# Substitutions in an antibody Fv against a sigma-70 region 2 domain

The surface covered by the binder lay on an RNA polymerase sigma-70 region 2 domain-containing protein from Exiguobacterium. It comprised two helical stretches and a short loop, and presented leucines and other nonpolar side chains among arginines and glutamines.

Target sequence: MYSDTDLLHQIKRRDPVALERLYDRYEKTLFLLFRRTQVDEALIHSAMTELFRTVWEQPARYPNFQGFILHTLRQLSNKREATPTR

Starting heavy and light variable domains: VH: EVQLVESGGGLVQPGGSLRLSCAASGFTFSDHIMNWVRQAPGKGLEWVGEILRKSSGYTTHYAESVKGRFTISRDDSKNSLYLQMNSLKTEDTAVYYCARLIVILTDDELRLEGFDPWGQGTTVTVSS VL: DIVMTQTPLSLSVTPGQPASISCKSSQSVPEFQGKSFLNWVLQKPGQSPQRLIYEASTRASGVPDRFSGSGSGTDFTLKISRVEAEDVGVYYCMQLGLPPTFGQGTKLEIK

The two are predicted to dock like this:
């Protein structure tokens, strides 16, 4: 079984099957996370599309897959961040 | 002190309606996703639904067993969460808890930590 | 919906002895950064539920270190290294996908 790091290395070498495996691994989890930060499912869908487009086009932009995810989550919620009280 | 206090429970006939309230204190209520969870007598816990924050348009999600009959709302100016229950059935008999979902988002991480705190519960009995 | 199945459903333990509760899910529990969105919750007799463990293995504030959680994917375990009288109650695992779902509960009693 390939790690996220292995899949990103394969994507850097232009293997489209690695991108598909990464998408299949994270699709449901990403929808869960994005729903908890954004209302409109169409905006979530386009955020998902942009996330995986960035992974394919700029696979070295972040050191790991979590970096791509955190950037997208922050953009979806950047107008109002949760501020924990105490 | 972070607290949640439910109220509005009681005895109601099948087909009737009831509105529950949850009063929050000790934290910034408007910053948090809020949930209802119920527990039938002698049974386990069952999630009822959630309501997101204003920044997420107050979006709600419901368990299939209550969809179309129950409505969650909130009033951030009153630090209050509500559950409107319509078309009540005997299987809706339970203790109803409100709970705060803890989500932490920083530059470096997201943590989805679960429900804390839980309220003390209010009892709904649906019986002829 | 992800079905959470706990074993055993009832557990009777001599004080000072260890206890172990298994929680298995019908599908992989959602995770982020290697942390599963899996909680353990305790409901003491006559009380509301309280959070014990989050992200499968992280103790909530104020929870004694005799409680530990482990696991990932579909298999999770709660362990109590030395059971004390105050530990009696019903233990639930819960996953935080949508919808959130609970296991059936495991009732812990003192022998």
């Amino acid at each position: 079984m390939y790690s996220d790091t292995d899949l990103l290395h394969q994507i850097k070498r232009r293997d489209p099957v690695a991108l598909e495996r990464l998408y299949d691994r994270y699709e449901k989890t990403l929808f869960l996370l994005f729903r908890r930060t954004q209302v409109d499912e169409a905006l979530i869908h386009s955020a998902m599309t942009e996330l995986f487009r960035t992974v394919w086009e700029q696979p070295a932009r972040y050191p790991n897959f979590q970096g791509f995810i955190l950037h997208t989550l922050r953009q979806l919620s950047n107008k109002r961040e949760a501020t924990p009280t105490r | 002190e972070v607290q949640l206090v439910e109220s509005g429970g009681g005895l109601v006939q099948p087909g009737g309606s009831l509105r529950l309230s949850c009063a929050a204190s000790g934290f910034t209520f408007s910053d948090h996703i809020m949930n209802w969870v119920r527990q039938a007598p002698g049974k386990g816990l069952e999630w009822v639904g959630e309501i997101l924050r204003k920044s997420s348009g107050y979006t709600t999600h419901y368990a299939e067993s209550v969809k179309g009959r129950f409505t969650i709302s909130r009033d951030d100016s009153k630090n209050s969460l509500y559950l409107q229950m319509n078309s009540l059935k005997t299987e809706d008999t339970a203790v109803y808890y409100c709970a705060r979902l803890i989500v932490i988002l920083t530059d470096d991480e997201l943590r989805l930590e679960g429900f804390d705190p839980w309220g003390q519960g209010t009892t709904v009995t649906v019986s002829s | 919906d992800i079905v959470m199945t706990q074993t055993p459903l009832s557990l009777s333990v001599t004080p000072g002895q260890p206890a172990s509760i298994s929680c298995k899910s019908s599908q992989s529990v959602p995770e982020f950064q290697g942390k599963s969105f899996l909680n353990w919750v305790l409901q003491k007799p006559g009380q509301s539920p309280q959070r014990l463990i989050y992200e499968a293995s992280t103790r909530a504030s104020g929870v004694p270190d005799r409680f530990s959680g482990s696991g990932s994917g579909t298999d999770f375990t709660l362990k109590i290294s030395r059971v004390e009288a105050e530990d009696v109650g019903v233990y639930y695992c819960m996953q935080l996908g949508l919808p959130p779902t609970f296991g059936q509960g495991t009732k812990l009693e003192i022998k």

All structures and outcomes were computed predictions, not laboratory measurements. Binder residues are marked heavy or light and numbered sequentially along each chain, without an antibody numbering scheme. Each step was made on the best design so far, called the parent. The starting design could not be placed reliably on the target.

## Heavy p.Ser55Gly/p.Asp108Gly

With heavy p.Ser55Gly/p.Asp108Gly, the predicted hold of the binder on the target loosened. The substitutions removed a hydroxyl from CDR-H2 and a carboxylate from CDR-H3. Glycine may have made these loops harder to order, but neither design had a dependable pose in which to check this. The starting design remained the parent.

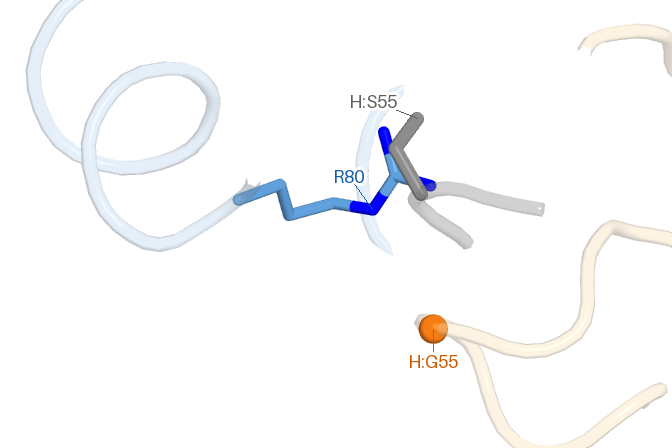
Heavy p.Ser55Gly is shown with target Arg80, with the old side chain in gray, the new residue in orange and the target in blue. Dashes in these pictures mark polar contacts in a single prediction; a bond that most other predictions lack is treated as absent in the text.

## Heavy p.Thr28His/p.Arg53Met

As I read the prediction, heavy p.Thr28His/p.Arg53Met was a loss for binding. CDR-H1 acquired an imidazole ring, while CDR-H2 exchanged a positive charge for a nonpolar chain. The binder's placement stayed uncertain, so contacts offered no explanation, and the pair was dropped.

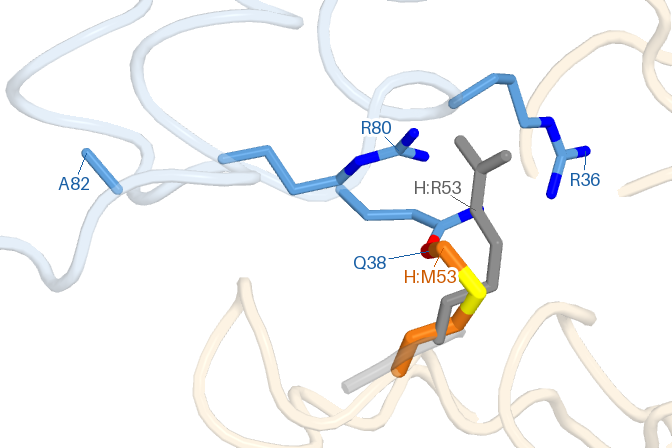
Heavy p.Arg53Met is shown with target Arg36, Gln38, Arg80 and Ala82.

## Heavy p.Thr28Ser and light p.Gln33His

Note that heavy p.Thr28Ser with light p.Gln33His was expected to weaken the complex. The first removed a methyl group from CDR-H1, and the second replaced a flexible amide in CDR-L1 with a ring. Again there was no trustworthy interface to interpret, and the parent was kept.

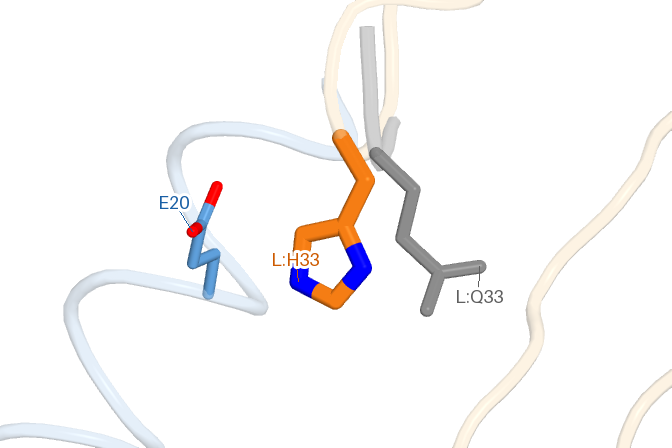
Light p.Gln33His is shown with target Glu20, with the old binder laid onto the new pose.

## Heavy p.Leu52Pro/p.Lys54Glu/p.Glu109Asp

Set against the parent, the heavy p.Leu52Pro/p.Lys54Glu/p.Glu109Asp variant was predicted to bind tighter. A defined pose emerged, although neither heavy Pro52 and Glu54 in CDR-H2 nor heavy Asp109 in CDR-H3 touched the target consistently. The effect may have been indirect, through altered loop shape or a more negative charge facing an arginine-rich surface. No single substitution could be credited, and all three were carried forward.

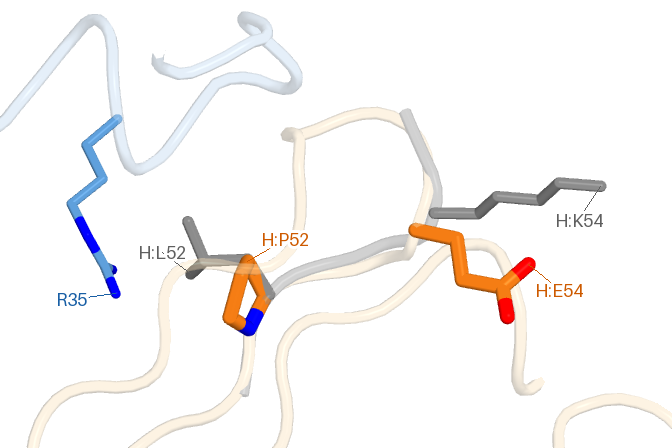
Heavy p.Leu52Pro/p.Lys54Glu is shown with target Arg35, with the old binder laid onto the new pose.

## Heavy p.Thr59Asn and light p.Leu98Val

After heavy p.Thr59Asn and light p.Leu98Val, the computed affinity was about the same. In CDR-H2, heavy Thr59 had lacked a regular partner, whereas asparagine grazed target Val39, Asp40 and Glu41. In CDR-L3, light Leu98 had rested against target Leu32 and Arg36; valine kept the leucine contact and met target Arg35 instead. A smaller aliphatic side chain seemed tolerable here, but the parent was retained.

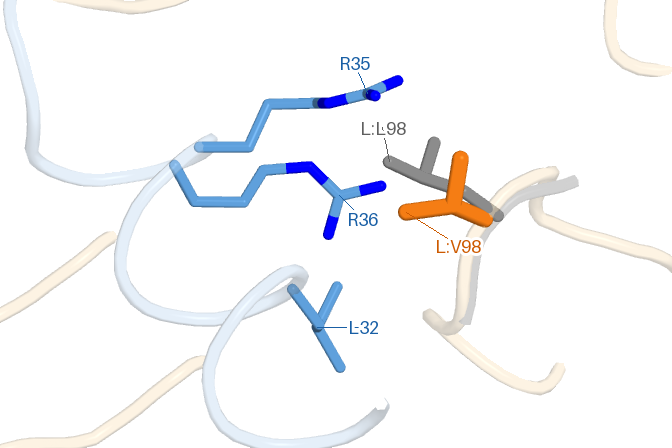
Light p.Leu98Val is shown with target Leu32, Arg35 and Arg36.

## Heavy p.Asp31Glu/p.Thr59Ser/p.Leu112Gly

With heavy p.Asp31Glu/p.Thr59Ser/p.Leu112Gly, the modelled hold on the target loosened greatly, and the pose became uncertain. Heavy Asp31 in CDR-H1 and heavy Thr59 had made no persistent contact, while heavy Leu112 in CDR-H3 had only brushed target Arg36. Such marginal contacts did not explain so large a loss. Replacing leucine with glycine might have unsettled CDR-H3, but that change was not tested alone. The variant was discarded.

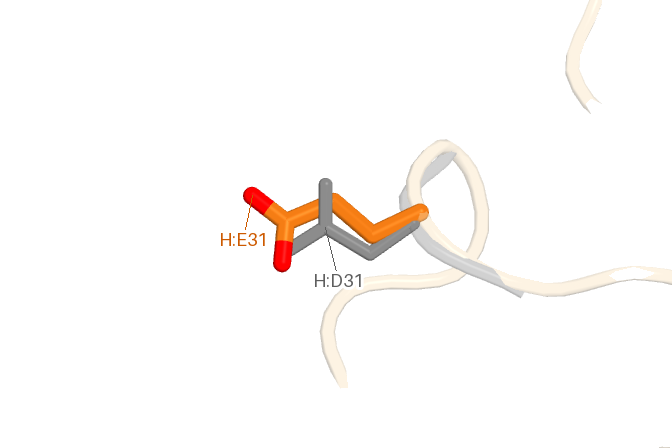
Heavy p.Asp31Glu is shown on the earlier design's pose, with no target residue close enough to be drawn.

## Heavy p.Pro52Gly/p.Thr59Leu

The way I saw it, heavy p.Pro52Gly/p.Thr59Leu was a predicted gain for binding. Heavy position 52 still had no lasting contact, but heavy Leu59, unlike threonine, lay against target Arg35 and Glu41. Leucine can cover the methylene groups of such charged side chains. Elsewhere, heavy Leu105 in CDR-H3 came to rest on target Arg74. Either the added packing or the release of proline's backbone constraint could have helped, and the variant became the parent.

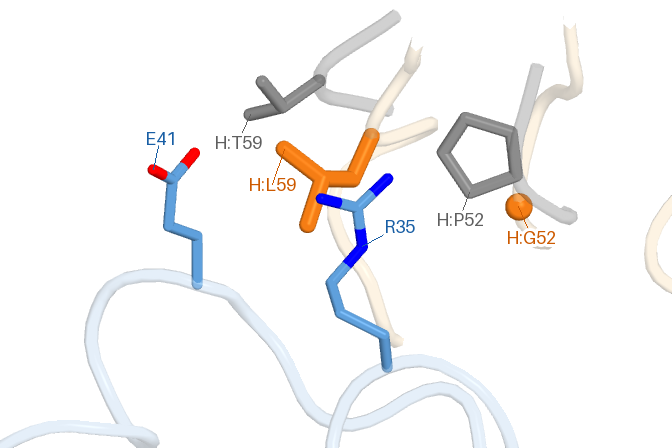
Heavy p.Pro52Gly/p.Thr59Leu is shown with target Arg35 and Glu41.

## Heavy p.Ser55Asn/p.Thr106Ile and light p.Gly97Ala

Heavy p.Ser55Asn/p.Thr106Ile with light p.Gly97Ala was expected to weaken the complex. Heavy Ser55 had hydrogen-bonded to the backbone of target Gln38, whereas asparagine merely skimmed target Ser77, Lys79 and Arg80. In CDR-H3, heavy Ile106 lost threonine's faint contact with target Leu70 and Arg74. In CDR-L3, light Ala97 pressed on target Leu32, where glycine had grazed target Leu32 and Arg36. The lost hydrogen bond plausibly outweighed the added methyl packing, and the parent stood.

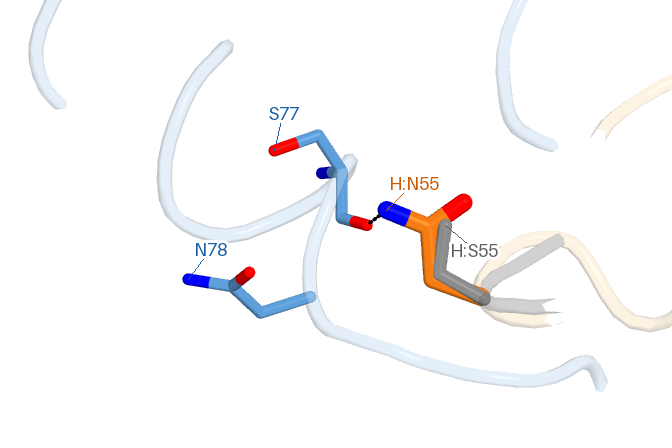
Heavy p.Ser55Asn is shown with target Ser77 and Asn78, with the old binder laid onto the new pose.

## Light p.Phe37Ile

Compared with the parent, the light p.Phe37Ile variant was predicted to bind far more weakly. The ring of light Phe37 in CDR-L1 had covered target Leu32 and Leu33, and with isoleucine no reliable pose remained. This lone substitution suggested that a smaller, beta-branched side chain could not replace the broad aromatic face. It was not kept.

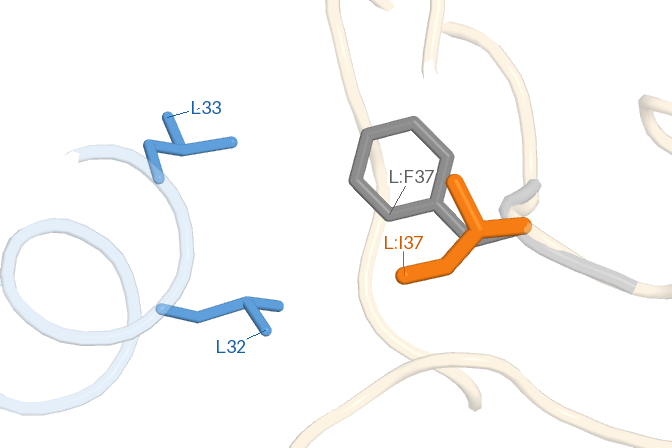
Light p.Phe37Ile is shown on the earlier design's pose with target Leu32 and Leu33.

## Light p.Phe37Leu

After light p.Phe37Leu, the predicted affinity was much lower. Leucine branches at the same carbon as phenylalanine, yet the binder again lost its defined seat over target Leu32 and Leu33. Beta branching was therefore unlikely to be the whole problem. The position appeared to need the ring's size or flatness, and light Phe37 stayed.

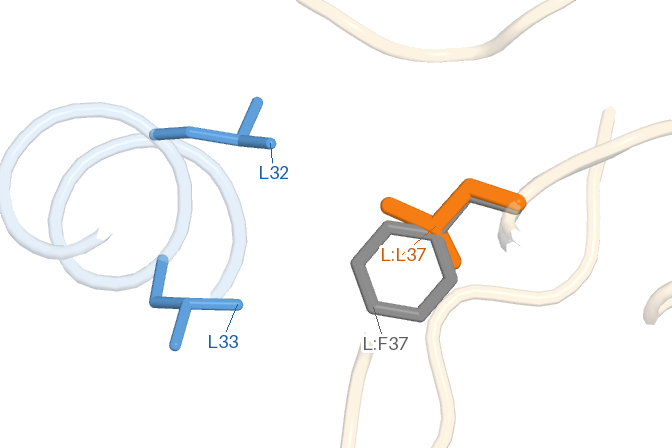
Light p.Phe37Leu is shown on the earlier design's pose with target Leu32 and Leu33.

## Heavy p.Ser56Leu/p.Val103His and light p.Gln33Tyr

With heavy p.Ser56Leu/p.Val103His and light p.Gln33Tyr, the computed hold loosened. Heavy Ser56 in CDR-H2 had sat against target Gln38, but leucine only brushed target Arg36, Thr37 and Arg80. Heavy Val103 in CDR-H3 had packed against target Arg36, which histidine scarcely reached. Light Tyr33 stayed against target Gln66, but exchanged a backbone hydrogen bond to it for a hydrogen bond to target Asn64.

The pose shifted, perhaps to accommodate the larger side chains. Light Leu98 gained a backbone hydrogen bond to target Arg35, while heavy Ile33 and Leu101 left target Arg36 and heavy Leu105 left target Arg74. The parent was retained.

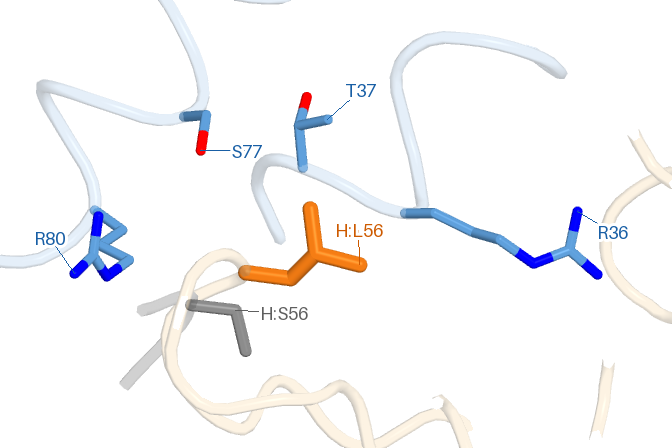
Heavy p.Ser56Leu is shown with target Arg36, Thr37, Ser77 and Arg80, with the old binder laid onto the new pose.

## Heavy p.Leu110Phe

On my reading of the model, heavy p.Leu110Phe was a gain for binding. Leucine at this CDR-H3 position had contacted target Leu33; phenylalanine also reached target Arg36 and Leu73. The larger ring probably helped by bridging the two helical stretches.

Light Phe32 also met target Leu73, and heavy Ser56 formed a backbone-to-backbone hydrogen bond with target Gln38. In exchange, target Arg36 lost its packing with heavy Ile33 and a backbone hydrogen bond with light Leu96, and heavy Leu105 left target Arg74. Heavy Arg53 also approached the like charge of target Arg80. The substitution was carried forward.

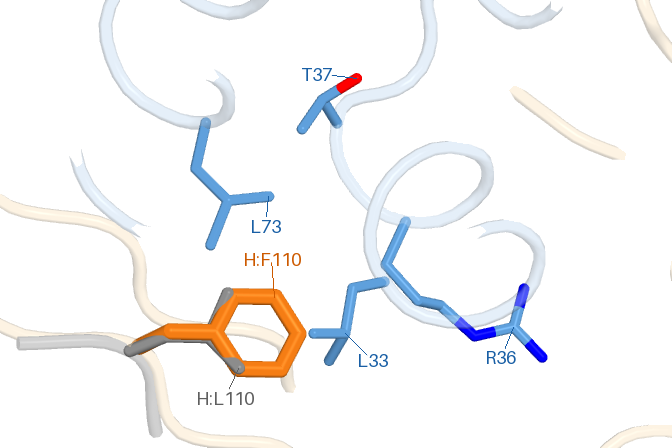
Heavy p.Leu110Phe is shown with target Leu33, Arg36, Thr37 and Leu73.

## Heavy p.Glu54Ser and light p.Gln33Asn

Note that heavy p.Glu54Ser with light p.Gln33Asn was expected to weaken the complex. Serine gave up the contact of heavy Glu54 with target Thr85. Light Gln33 had grazed target Gln66 and Leu70; asparagine made a backbone hydrogen bond to the former, but neighbouring light Phe32 lost target Leu73. The new bond apparently did not repay the lost packing or negative charge, and both substitutions were dropped.

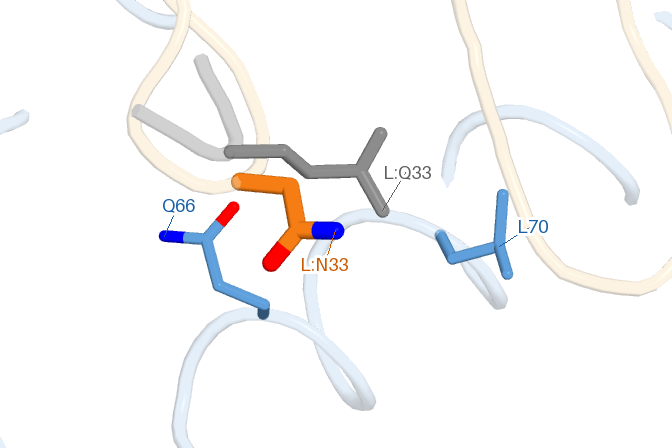
Light p.Gln33Asn is shown with target Gln66 and Leu70.

## Heavy p.Leu59Thr and light p.Gln33Leu

Against the parent, the variant with heavy p.Leu59Thr and light p.Gln33Leu was predicted to bind tighter. Light Leu33 settled onto target Gln66 and Leu70, which glutamine had only skimmed. The restored heavy Thr59 gave up contact with target Arg35, and light Leu98 traded target Arg36 for target Phe31. Better nonpolar packing by the light chain was a plausible cause, although the substitutions were not separated. Both were kept, so heavy Leu59 was evidently dispensable in this setting.

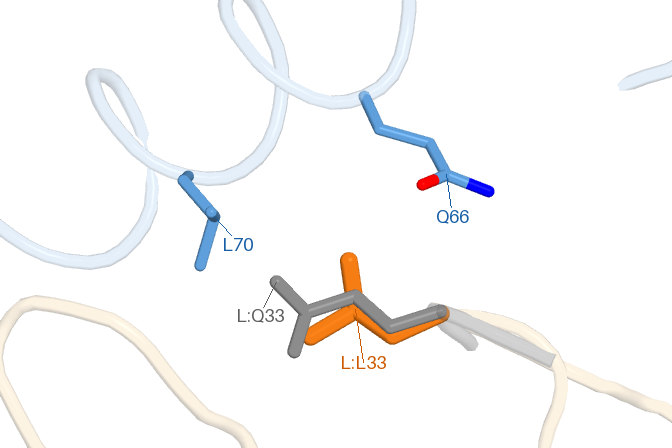
Light p.Gln33Leu is shown with target Gln66 and Leu70.

## Heavy p.Arg53Glu and light p.Glu31Leu/p.Leu98Tyr

After heavy p.Arg53Glu and light p.Glu31Leu/p.Leu98Tyr, the modelled affinity was far lower, and the binder had no dependable placement. Heavy Arg53 had lain near target Arg80, but had also packed against target Gln38 and made a backbone hydrogen bond to it. Light Glu31 in CDR-L1 had grazed target Thr29, and light Leu98 had nestled against target Phe31, Leu32 and Arg35. Any relief of charge repulsion may have been overwhelmed by lost arginine packing or crowding by tyrosine. The cause stayed unresolved, and the parent was kept.

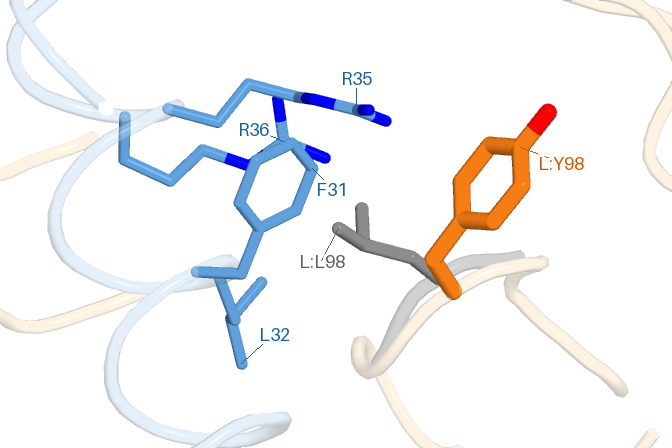
Light p.Leu98Tyr is shown on the earlier design's pose with target Phe31, Leu32, Arg35 and Arg36.

## Heavy p.Leu52Gly/p.Lys54Glu/p.Glu109Asp/p.Leu110Phe and light p.Gln33Leu

These net substitutions defined the best design, which had a confidently modelled interface and far better predicted binding than the start.

Final sequences: VH: EVQLVESGGGLVQPGGSLRLSCAASGFTFSDHIMNWVRQAPGKGLEWVGEIGRESSGYTTHYAESVKGRFTISRDDSKNSLYLQMNSLKTEDTAVYYCARLIVILTDDDFRLEGFDPWGQGTTVTVSS VL: DIVMTQTPLSLSVTPGQPASISCKSSQSVPEFLGKSFLNWVLQKPGQSPQRLIYEASTRASGVPDRFSGSGSGTDFTLKISRVEAEDVGVYYCMQLGLPPTFGQGTKLEIK

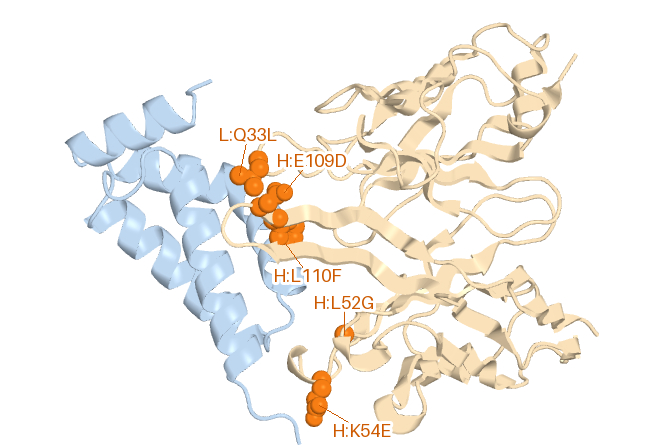
The whole final complex is shown with the target in pale blue, the binder in pale orange and side chains that differ from the start as orange spheres.

The predictions favored broad nonpolar cover over target Leu32, Leu33, Leu70 and Leu73. The clearest evidence was for phenylalanine at light 37 and heavy 110, where single substitutions showed the ring outperforming leucine. Light Phe32, Leu33 and Leu98, with heavy Leu105 and Leu112, completed that cover.

Around it, target Arg36 lay against aliphatic heavy Leu101 and Val103 and formed a salt bridge with heavy Glu50. Target Arg74 paired with heavy Asp108, and target Arg35 hydrogen-bonded to heavy His61 in the framework. Heavy Arg53, Ser55 and Ser56 held target Gln38 through hydrogen bonds involving the backbone. None of these roles was tested in isolation.

The predictions disfavored smaller aliphatic residues at light 37. Less certainly, because other substitutions accompanied them, they disfavored glycine at heavy 108 or 112, larger residues at heavy 55, 56 or 103, replacement of heavy Arg53, and tyrosine at light 98. Overall, they favored aromatic rings and leucines over the target's leucines, carboxylates beside target Arg36 and Arg74, and small serines along the target's loop.